# An antibody Fv against a cupin domain

The surface covered by this antibody Fv, on a cupin type-2 domain-containing protein, consisted of strands and adjoining loops where glutamates and aspartates lay among small and hydrophobic residues. Nothing here was measured in an experiment: the structures and the effects on binding were all computed.

Target sequence: MPLSSTEDRLGRPSRSRVEKKQRRKSANFNFSLVNFYAGAKNKFHSHTSDQILFVTKGEGIVASEAEEVGISTGDTAFIPAGEKHWHGAADGQDFTHISLTGADSETTQYDD

Starting design: VH: EVQLVQSGAEVKKPGESLKISCKGSGYIFTDHKMHWVRQAPGQRLEWMGSIFPDSGTPAYNQKFKDRFVFSLDTSVSTAYLQISSLKAEDTAVYYCARQESLYLEYWGQGTTVTVSS VL: DIQMTQSPSSVSASVGDRVTITCSASQGDGSWLNWYQQKPGKAPKLLIYHASNLQSGVPSRFSGSGSGTDFTLTISSLQPEDFATYYCQYFKTLPPTFGGGTKLEIK

Computed backbone of the complex, before any changes:
Amino acid sequence: MPLSSTEDRLGRPSRSRVEKKQRRKSANFNFSLVNFYAGAKNKFHSHTSDQILFVTKGEGIVASEAEEVGISTGDTAFIPAGEKHWHGAADGQDFTHISLTGADSETTQYDD
Amino acid sequence: EVQLVQSGAEVKKPGESLKISCKGSGYIFTDHKMHWVRQAPGQRLEWMGSIFPDSGTPAYNQKFKDRFVFSLDTSVSTAYLQISSLKAEDTAVYYCARQESLYLEYWGQGTTVTVSS
Amino acid sequence: DIQMTQSPSSVSASVGDRVTITCSASQGDGSWLNWYQQKPGKAPKLLIYHASNLQSGVPSRFSGSGSGTDFTLTISSLQPEDFATYYCQYFKTLPPTFGGGTKLEIK
């Protein structure tokens, strides 16, 4: 399910654009480049592993149930395993980040 | 429509206490953080802190963590600011404001507090 | 903590003038700056968020620009109802920080 005009709704594959094609996957990590367009944001979800976001372009927001913070190009966000969070582009902006999780990480989606 | 309605003006003497209310309507009260902002006469806006009605968790500006207490009654969609041991320097207008994303979109009308001997 | 330097502290202008107000943050990145208008005896009103996004219902003569540490609010053709005090606010994480304000007065 789309997340925005260019994204799926369900943790829906916000079309992850991996700039490099890998012929083999890492045994230990899932690594991807993720694009959000025009202020798109995903919904609350959690991962069974830690997640690291590194902002490569634009500006975004990362929110837990406790706080919301802005992140800019060059910032790193650390999201502990099990923590409910959402993230995406700042309103009217494009936002690109690297996502790093454990290779066996599983995602739980929550309703708003 | 979203509205924040604050309690009326207060005139107090030093050493007394007061409690200002801010009632929210037109939205789900527990979905948005509430901020408190002070403005002394002729001075800039000064952030005092915030509280999240969903968890009851406050965040205070270090300057205001001594005599200022944020609280809530979610059953009536109301945030409170309590000030104890009032001083003349607490004379100000106190605003509540609802957070949207990373900005304060809706503001209460303000509560004027005058502390004089 | 981030300190905001807002200038000028006051400005006198005539209806129809172009007015520019600036804010500088002591540190910071991105576009995490908001602008508010406050008329005497009234609560602040949000004008612009995230440096350049115009709030719904705010006239298009208001615009914002800037990123990093330097930001500008522009009123392209001043109207009588624009005489007020303007505040910037940097808000990327807590605590948000207000600028000192710019009082815009009729000449």
């Amino acid at each position: 399910m789309p997340l925005s005009s260019t994204e799926d709704r369900l943790g829906r594959p916000s079309r992850s654009r991996v700039e490099k094609k890998q012929r083999r996957k890492s045994a230990n990590f899932n690594f991807s480049l993720v694009n959000f367009y025009a202020g798109a944001k995903n919904k609350f979800h959690s991962h069974t592993s830690d997640q690291i976001l590194f902002v490569t372009k634009g500006e975004g927001i990362v929110a837990s149930e406790a706080e919301e913070v802005g992140i800019s190009t060059g910032d790193t966000a650390f999201i502990p395993a099990g923590e409910k969070h959402w993230h995406g582009a700042a309103d009217g902006q494009d936002f690109t980040h690297i996502s790093l999780t454990g290779a066996d990480s599983e995602t739980t989606q929550y309703d708003d | 429509e979203v509205q924040l309605v604050q309690s009326g003006a207060e005139v107090k003497k030093p050493g007394e206490s007061l409690k200002i209310s801010c009632k929210g309507s037109g939205y789900i009260f527990t979905d948005h953080k509430m901020h408190w902002v002070r403005q002394a006469p002729g001075q800039r806006l000064e952030w005092m802190g915030s509280i999240f009605p969903d968890s009851g968790t406050p965040a205070y500006n270090q300057k205001f963590k001594d005599r200022f207490v944020f609280s809530l009654d979610t059953s009536v969609s109301t945030a409170y600011l309590q000030i104890s041991s009032l001083k003349a320097e607490d004379t100000a207008v106190y605003y509540c404001a609802r957070q949207e994303s990373l900005y304060l979109e809706y503001w209460g009308q303000g509560t004027t507090v005058t502390v004089s001997s | 903590d981030i300190q905001m330097t807002q200038s000028p502290s006051s400005v006198s202008a005539s209806v129809g003038d172009r007015v520019t107000i600036t804010c500088s943050a002591s540190q910071g990145d991105g576009s995490w700056l908001n602008w508010y208008q406050q008329k005497p005896g009234k609560a602040p009103k949000l004008l612009i968020y995230h440096a350049s996004n115009l709030q719904s219902g705010v006239p298009s003569r208001f615009s914002g620009s800037g990123s990093g540490t330097d930001f500008t609010l522009t009123i392209s053709s001043l109207q009588p109802e624009d005489f007020a005090t303007y505040y910037c606010q940097y808000f990327k994480t807590l605590p948000p920080t207000f600028g000192g304000g710019t009082k815009l007065e009729i000449k």

Binder residues are marked HC (heavy chain) or LC (light chain), and unmarked residues are the target's. Numbering is sequential along each chain. Each variant was built on and compared with the reference, the best design up to that point.

## 1. CDR-H1, H2 and H3

The first variant combined HC K33F, F52Y and Q99H. HC Lys33 had hydrogen-bonded to the Ala66 backbone, while HC Phe52 only grazed Glu65 and HC Gln99 grazed Glu68. It was a better predicted binder and became the reference.

HC Phe33 lay against Ala66, Glu67 and Glu68, HC Tyr52 rested on Glu65, and HC His99 hydrogen-bonded to Glu68. Fuller coverage of this stretch probably outweighed some lost LC contacts with Glu59, though no single mutation could be credited.

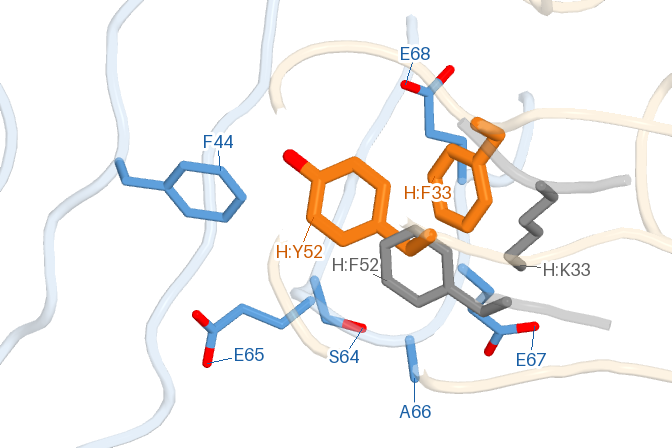
HC K33F and F52Y near Glu65 to Glu68, with old side chains gray, new ones orange and target residues blue. Only one of the repeated predictions is pictured each time, with dashes for its possible hydrogen bonds; a bond that most other predictions lack is treated as absent in the text.

## 2. CDR-H1 and H3

HC F33L replaced the ring covering Ala66 to Glu68, and HC L102W replaced a leucine seated on Ile61 and Glu68. The pair was predicted to weaken binding greatly. No reliable complex emerged, so any explanation is tentative, but tryptophan may have been too bulky for the leucine's space.

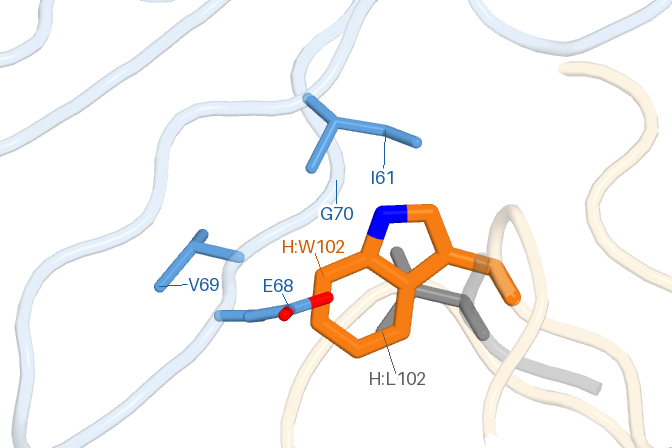
HC L102W near Ile61, Glu68, Val69 and Gly70.

## 3. CDR-L1 and L2

LC W32V came with LC N53S. The tryptophan had spanned Glu59, Gly70, Ile71 and Ala90 and hydrogen-bonded to Ser72, whereas the asparagine only brushed Asp91 and Gly92. This was a far poorer predicted binder, with no dependable pose. Valine can supply neither an indole's broad face nor its NH donor, making it the likelier cause.

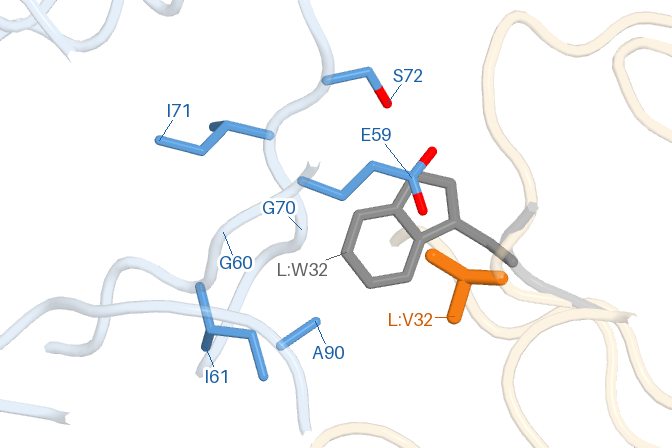
LC W32V, overlaid on the earlier pose, near Glu59, Gly70, Ile71 and Ser72.

## 4. CDR-L1

LC D29E lengthened an aspartate that hydrogen-bonded to Ser72 beside the like-charged Asp75, and LC G30R replaced a glycine hardly touching Glu59 and Ser72. Together they were predicted to impair binding severely.

LC Glu29 lost the hydrogen bond but stayed near Asp75. LC Arg30 leaned on Glu59, and the backbone bond from LC Ser31 to Glu59 disappeared. The loop may have needed glycine's backbone freedom.

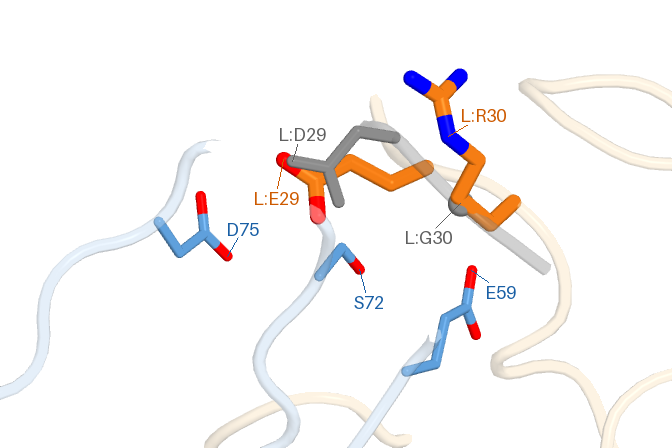
LC D29E and G30R near Glu59, Ser72 and Asp75.

## 5. CDR-H3 and L2

HC S101G removed a side chain hydrogen-bonded to Asp91, and LC N53R enlarged one at the fringe of Asp91 and Gly92. The variant was a poorer predicted binder. LC Arg53 reached the Gly92 backbone, but HC Gly101 made little contact, so the new bond perhaps failed to repay the lost one.

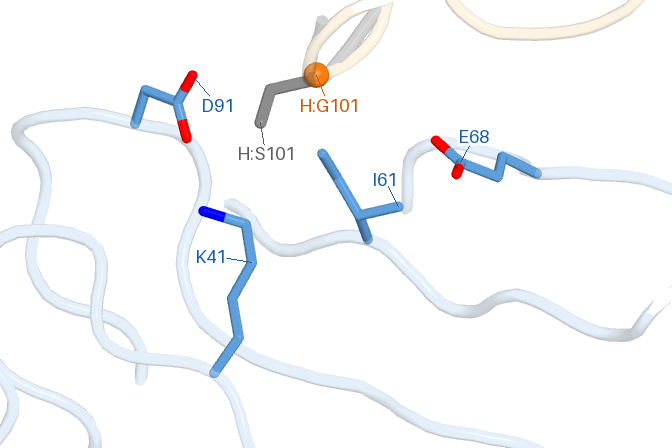
HC S101G near Lys41, Ile61, Glu68 and Asp91.

## 6. CDR-H3

HC S101T and L102F enlarged the serine bonded to Asp91 and the leucine on Ile61 and Glu68. They were predicted to weaken binding substantially.

HC Thr101 kept the hydrogen bond, and HC Phe102 extended to Val69 and Gly70, but HC Ser55 and HC Thr57 lost their hold on Glu65 and Ala66. The added bulk may have shifted the heavy chain.

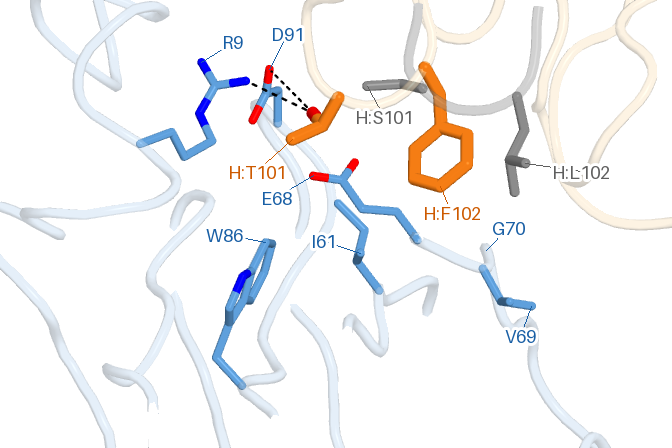
HC L102F and S101T near Ile61, Glu68, Val69 and Asp91.

## 7. CDR-H3 and L1

HC Y103N shortened a tyrosine that lay on Asp91 and hydrogen-bonded to it. LC D29N neutralized the aspartate bonded to Ser72 near Asp75. The combination was predicted to improve binding, and both mutations were kept.

HC Asn103 had no consistent contact, LC Asn29 hydrogen-bonded to Asp75, and LC His50 regained Glu59. Swapping a repelling carboxylate for an amide donor was a plausible source of the gain, although it was not tested alone.

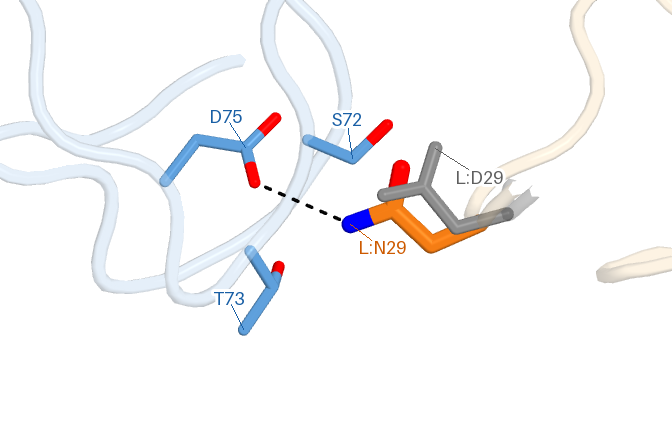
LC D29N near Ser72, Thr73 and Asp75.

## 8. CDR-H2 and L1

This variant carried HC S55T, LC G30P and LC W32I. HC Ser55 had bonded to the Glu65 backbone, and LC Gly30 had skimmed Glu59 and Ser72. LC Trp32 had hydrogen-bonded to both of those while covering Gly60, Ile61, Gly70, Ile71 and Ala90.

The result was a much poorer predicted binder whose placement was uncertain. Losing the indole or constraining the loop with proline could each have been responsible.

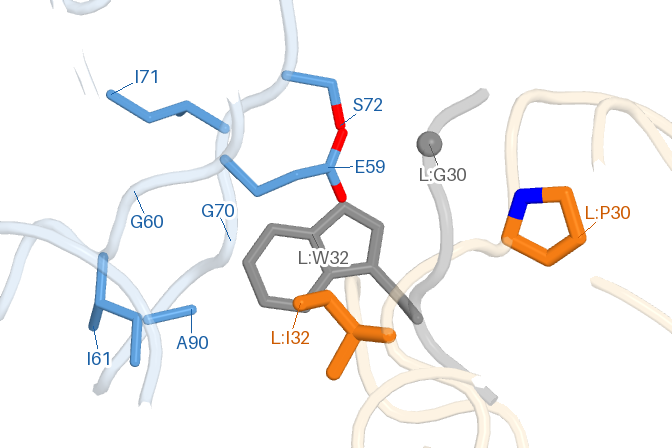
LC W32I and G30P, overlaid on the earlier pose, near Glu59, Ile61 and Ser72.

## 9. CDR-H2

HC Y52F took the hydroxyl from the ring on Glu65, and HC D54G removed a negative charge near that same glutamate. The pair was predicted to impair binding.

HC Phe52 touched Phe44 as well as Glu65, and HC Gly54 made almost no contact. Farther off, LC Asn29 lost Asp75 and LC Thr93 lost Val69. The local contacts offered no clear explanation.

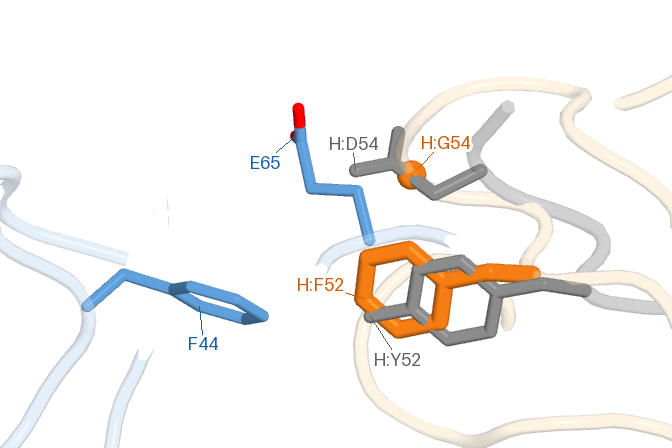
HC Y52F and D54G near Phe44 and Glu65.

## 10. CDR-H1 and L1

HC F33R replaced the ring over Ala66 to Glu68, while LC N29D reverted the amide bonded to Asp75. This made a poorer predicted binder.

HC Arg33 formed a salt bridge with Glu68 and bonded to the backbones of Ser64, Glu65 and Glu67. LC Asp29 returned to Ser72, again close to Asp75. Renewed repulsion, or the cost of stripping water from arginine, may have outweighed those bonds.

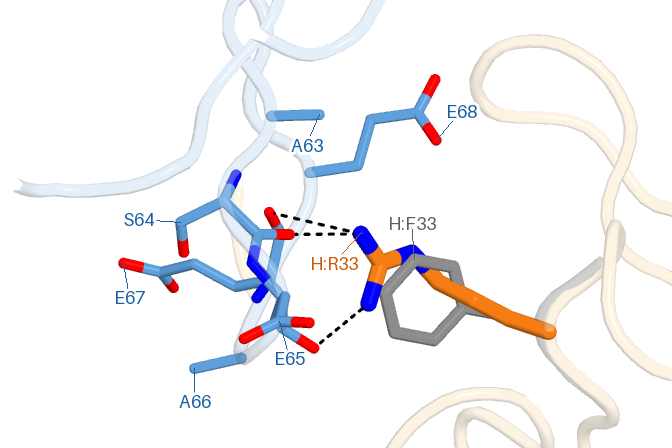
HC F33R near Ser64, Glu65, Glu67 and Glu68.

## 11. CDR-H2 and L3

HC S55R and LC L94R put arginines in place of the serine bonded to the Glu65 backbone and a leucine that brushed Glu67. They were predicted to weaken binding.

HC Arg55 paired with the Glu65 carboxylate and LC Arg94 bonded to the Ala66 backbone, while LC Thr93 left Val69. Such long, flexible side chains may have gained too little to offset being immobilized.

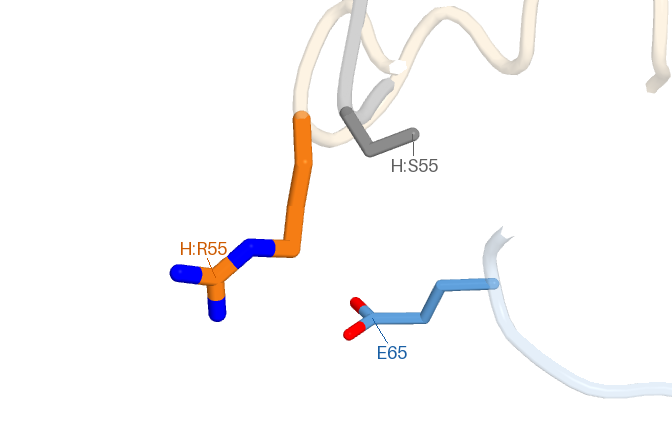
HC S55R beside Glu65.

## 12. CDR-H2 and L3

HC Y52F was joined by LC K92L and L94T. HC Tyr52 had rested on Glu65, and LC Leu94 had scarcely met Glu67. LC Lys92 had formed a salt bridge with Asp75 and a backbone-to-backbone bond with Gly70.

The three were predicted to impair binding greatly, and the complex could not be modelled with confidence. Leucine cannot pair with Asp75, which was one possible cause.

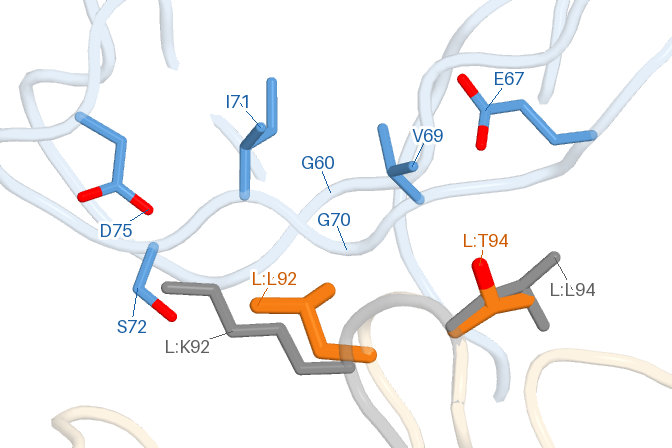
LC K92L and L94T, overlaid on the earlier pose, near Glu67, Gly70 and Asp75.

## 13. CDR-H3 and L3

HC L102Y and LC L94I changed two leucines, the first seated on Ile61 and Glu68, the second at the edge of Glu67. A poorer predicted binder resulted.

HC Tyr102 bonded to the Glu68 backbone but gave up the leucine's packing, probably an unfavorable exchange. LC Ile94 met Glu67 and Val69, while LC Thr93 lost Val69.

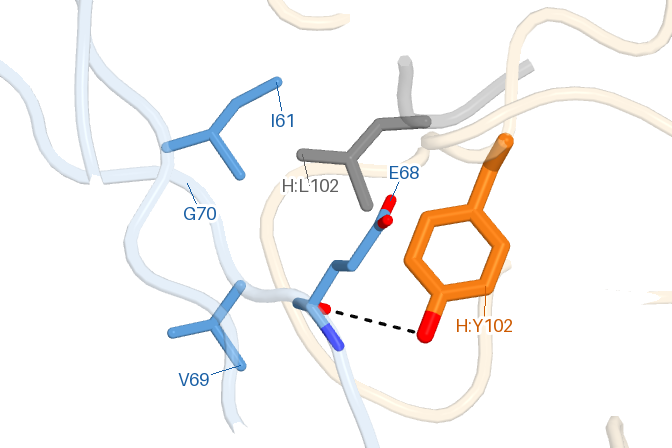
HC L102Y near Ile61, Glu68 and Val69.

## 14. CDR-H3 and L1

HC L102I reshaped the side chain on Ile61 and Glu68. LC G30Q and S31Y enlarged the glycine near Glu59 and Ser72 and the serine whose backbone bonded to Glu59. The set was predicted to weaken binding sharply.

HC Ile102 kept its partners and added Val69, and LC Gln30 found no stable contact. LC Tyr31 lay on Glu59, Ala90 and Gln93 without the backbone bond. LC Asn29 also left Asp75 and LC Trp32 left Ile61, suggesting a disturbed CDR-L1.

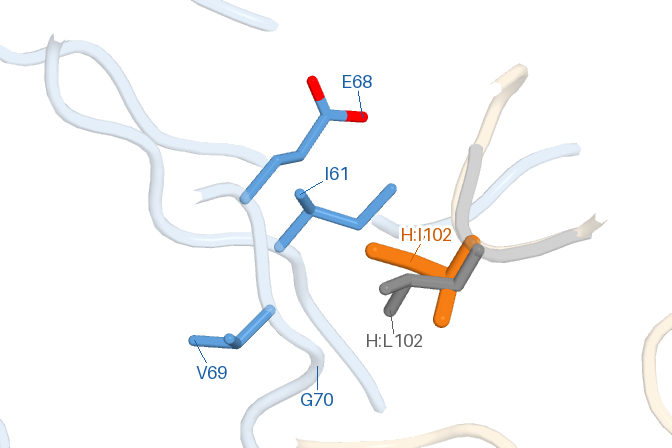
HC L102I near Ile61, Glu68 and Val69, with the old binder overlaid on the new pose.

## 15. CDR-H3 and L1

HC L102W and LC W32H altered both residues resting on Ile61, the latter also bonded to Glu59 and Ser72. The variant was a far poorer predicted binder and had no trustworthy pose. Histidine can donate hydrogen bonds but may have covered too little surface, and the new tryptophan may have crowded the site.

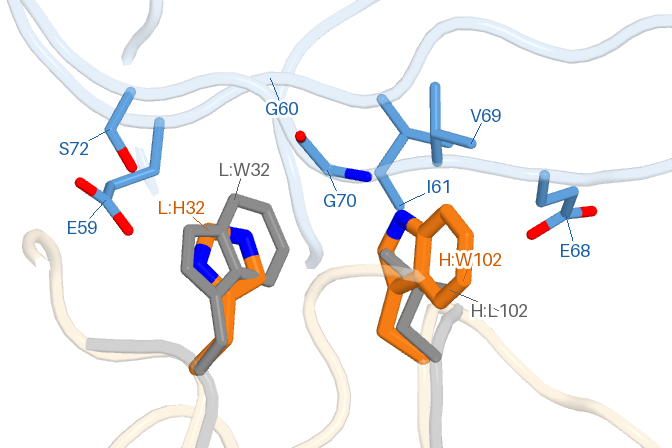
LC W32H and HC L102W, overlaid on the earlier pose, near Glu59, Ile61 and Glu68.

## 16. CDR-H3 and L3

HC E100N replaced a glutamate close to the like-charged Asp91, and LC T93S trimmed a threonine lying on Val69. This pair was predicted to strengthen binding and became the reference.

HC Asn100 hydrogen-bonded to Asp91, while LC Ser93 still touched Val69. Turning repulsion into a hydrogen bond seemed the likelier contribution, though the mutations were not separated.

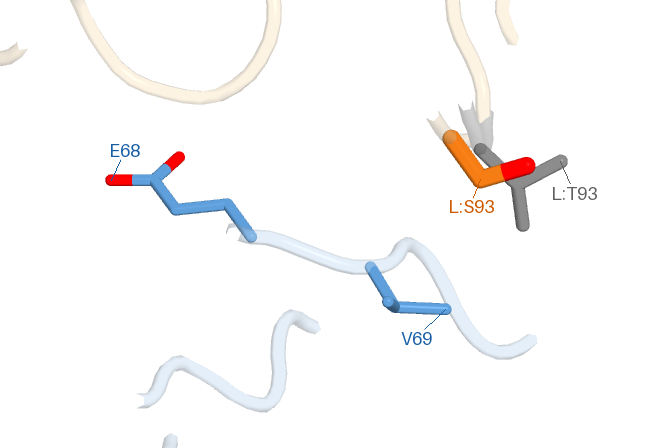
LC T93S near Glu68 and Val69.

## 17. CDR-H3, L1 and L3

HC N100R and LC N29Y replaced the amides bonded to Asp91 and Asp75, respectively. LC K92T replaced the lysine that contacted Gly70 and paired with Asp75. Together they gave a poorer predicted binder.

HC Arg100 formed a salt bridge with Asp91, LC Tyr29 still bonded to Asp75, and LC Thr92 kept the backbone bond to Gly70. Losing the lysine's salt bridge, along with LC Trp32's contact with Ile71, may have tipped the balance.

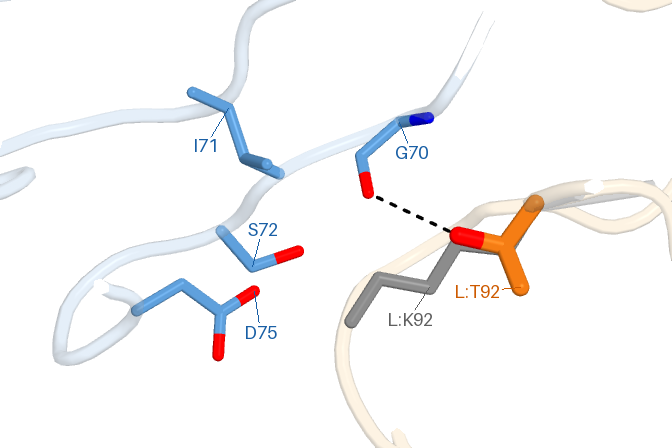
LC K92T near Gly70, Ile71 and Asp75.

## 18. CDR-H1, H3 and L2

HC F33Y, HC S101P and LC N53T were combined. The phenylalanine had covered Ala66 and Glu67, the serine had bonded to Asp91, and the asparagine had bonded to that residue's backbone. The mutations were predicted to impair binding.

HC Tyr33 added bonds to the Ala66 and Glu67 backbones, and HC Pro101 lay on Glu68 and Trp86. However, HC positions 100 and 101 and LC position 53 all lost their bonds to Asp91, which probably cost more.

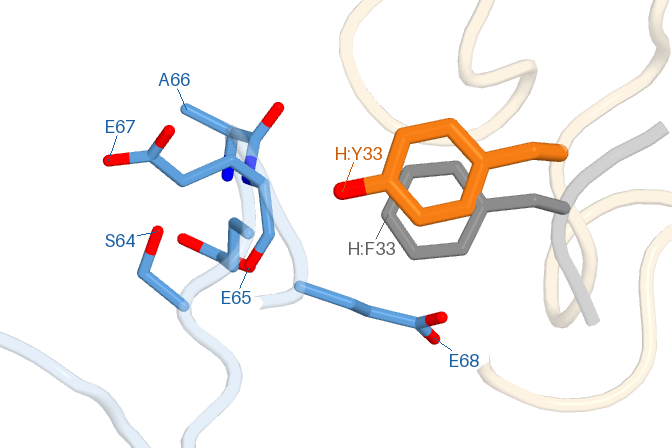
HC F33Y near Ala66, Glu67 and Glu68.

## The final design

Variant 16 was the best overall, a far better predicted binder than the start, with a confidently modelled interface. It carried HC K33F, F52Y, Q99H, E100N and Y103N, plus LC D29N and T93S.

Final sequences: VH: EVQLVQSGAEVKKPGESLKISCKGSGYIFTDHFMHWVRQAPGQRLEWMGSIYPDSGTPAYNQKFKDRFVFSLDTSVSTAYLQISSLKAEDTAVYYCARHNSLNLEYWGQGTTVTVSS VL: DIQMTQSPSSVSASVGDRVTITCSASQGNGSWLNWYQQKPGKAPKLLIYHASNLQSGVPSRFSGSGSGTDFTLTISSLQPEDFATYYCQYFKSLPPTFGGGTKLEIK

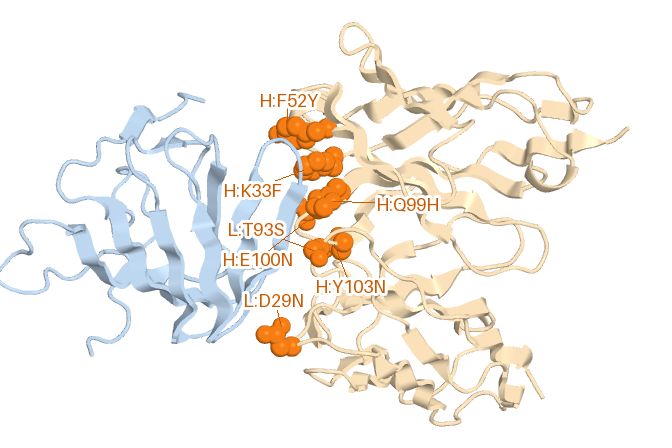
The final complex, with the target pale blue, the binder pale orange and side chains changed from the start as orange spheres.

## What the target wants

Since mutations always came in groups, each preference was an inference. The predictions favored LC Trp32 across the strands from Glu59 to Ser72, with HC Leu102 sharing Ile61. Every variant that replaced either was a poorer predicted binder, as was every one that replaced LC Gly30.

Beside the target's acids, the predictions favored compact, neutral donors: LC Asn29 for Asp75, HC Asn100 and Ser101 for Asp91, and HC His99 for Glu68. They also favored the aromatic HC Phe33 and Tyr52 over Glu65 to Glu67, and keeping LC Lys92 for its salt bridge with Asp75.

The changes to avoid, by these predictions, were shrinking LC Trp32, enlarging HC Leu102 or LC Gly30, and placing carboxylates beside Asp75 or Asp91. Acidic as this surface was, no variant that added an arginine improved predicted binding, even when it formed a salt bridge.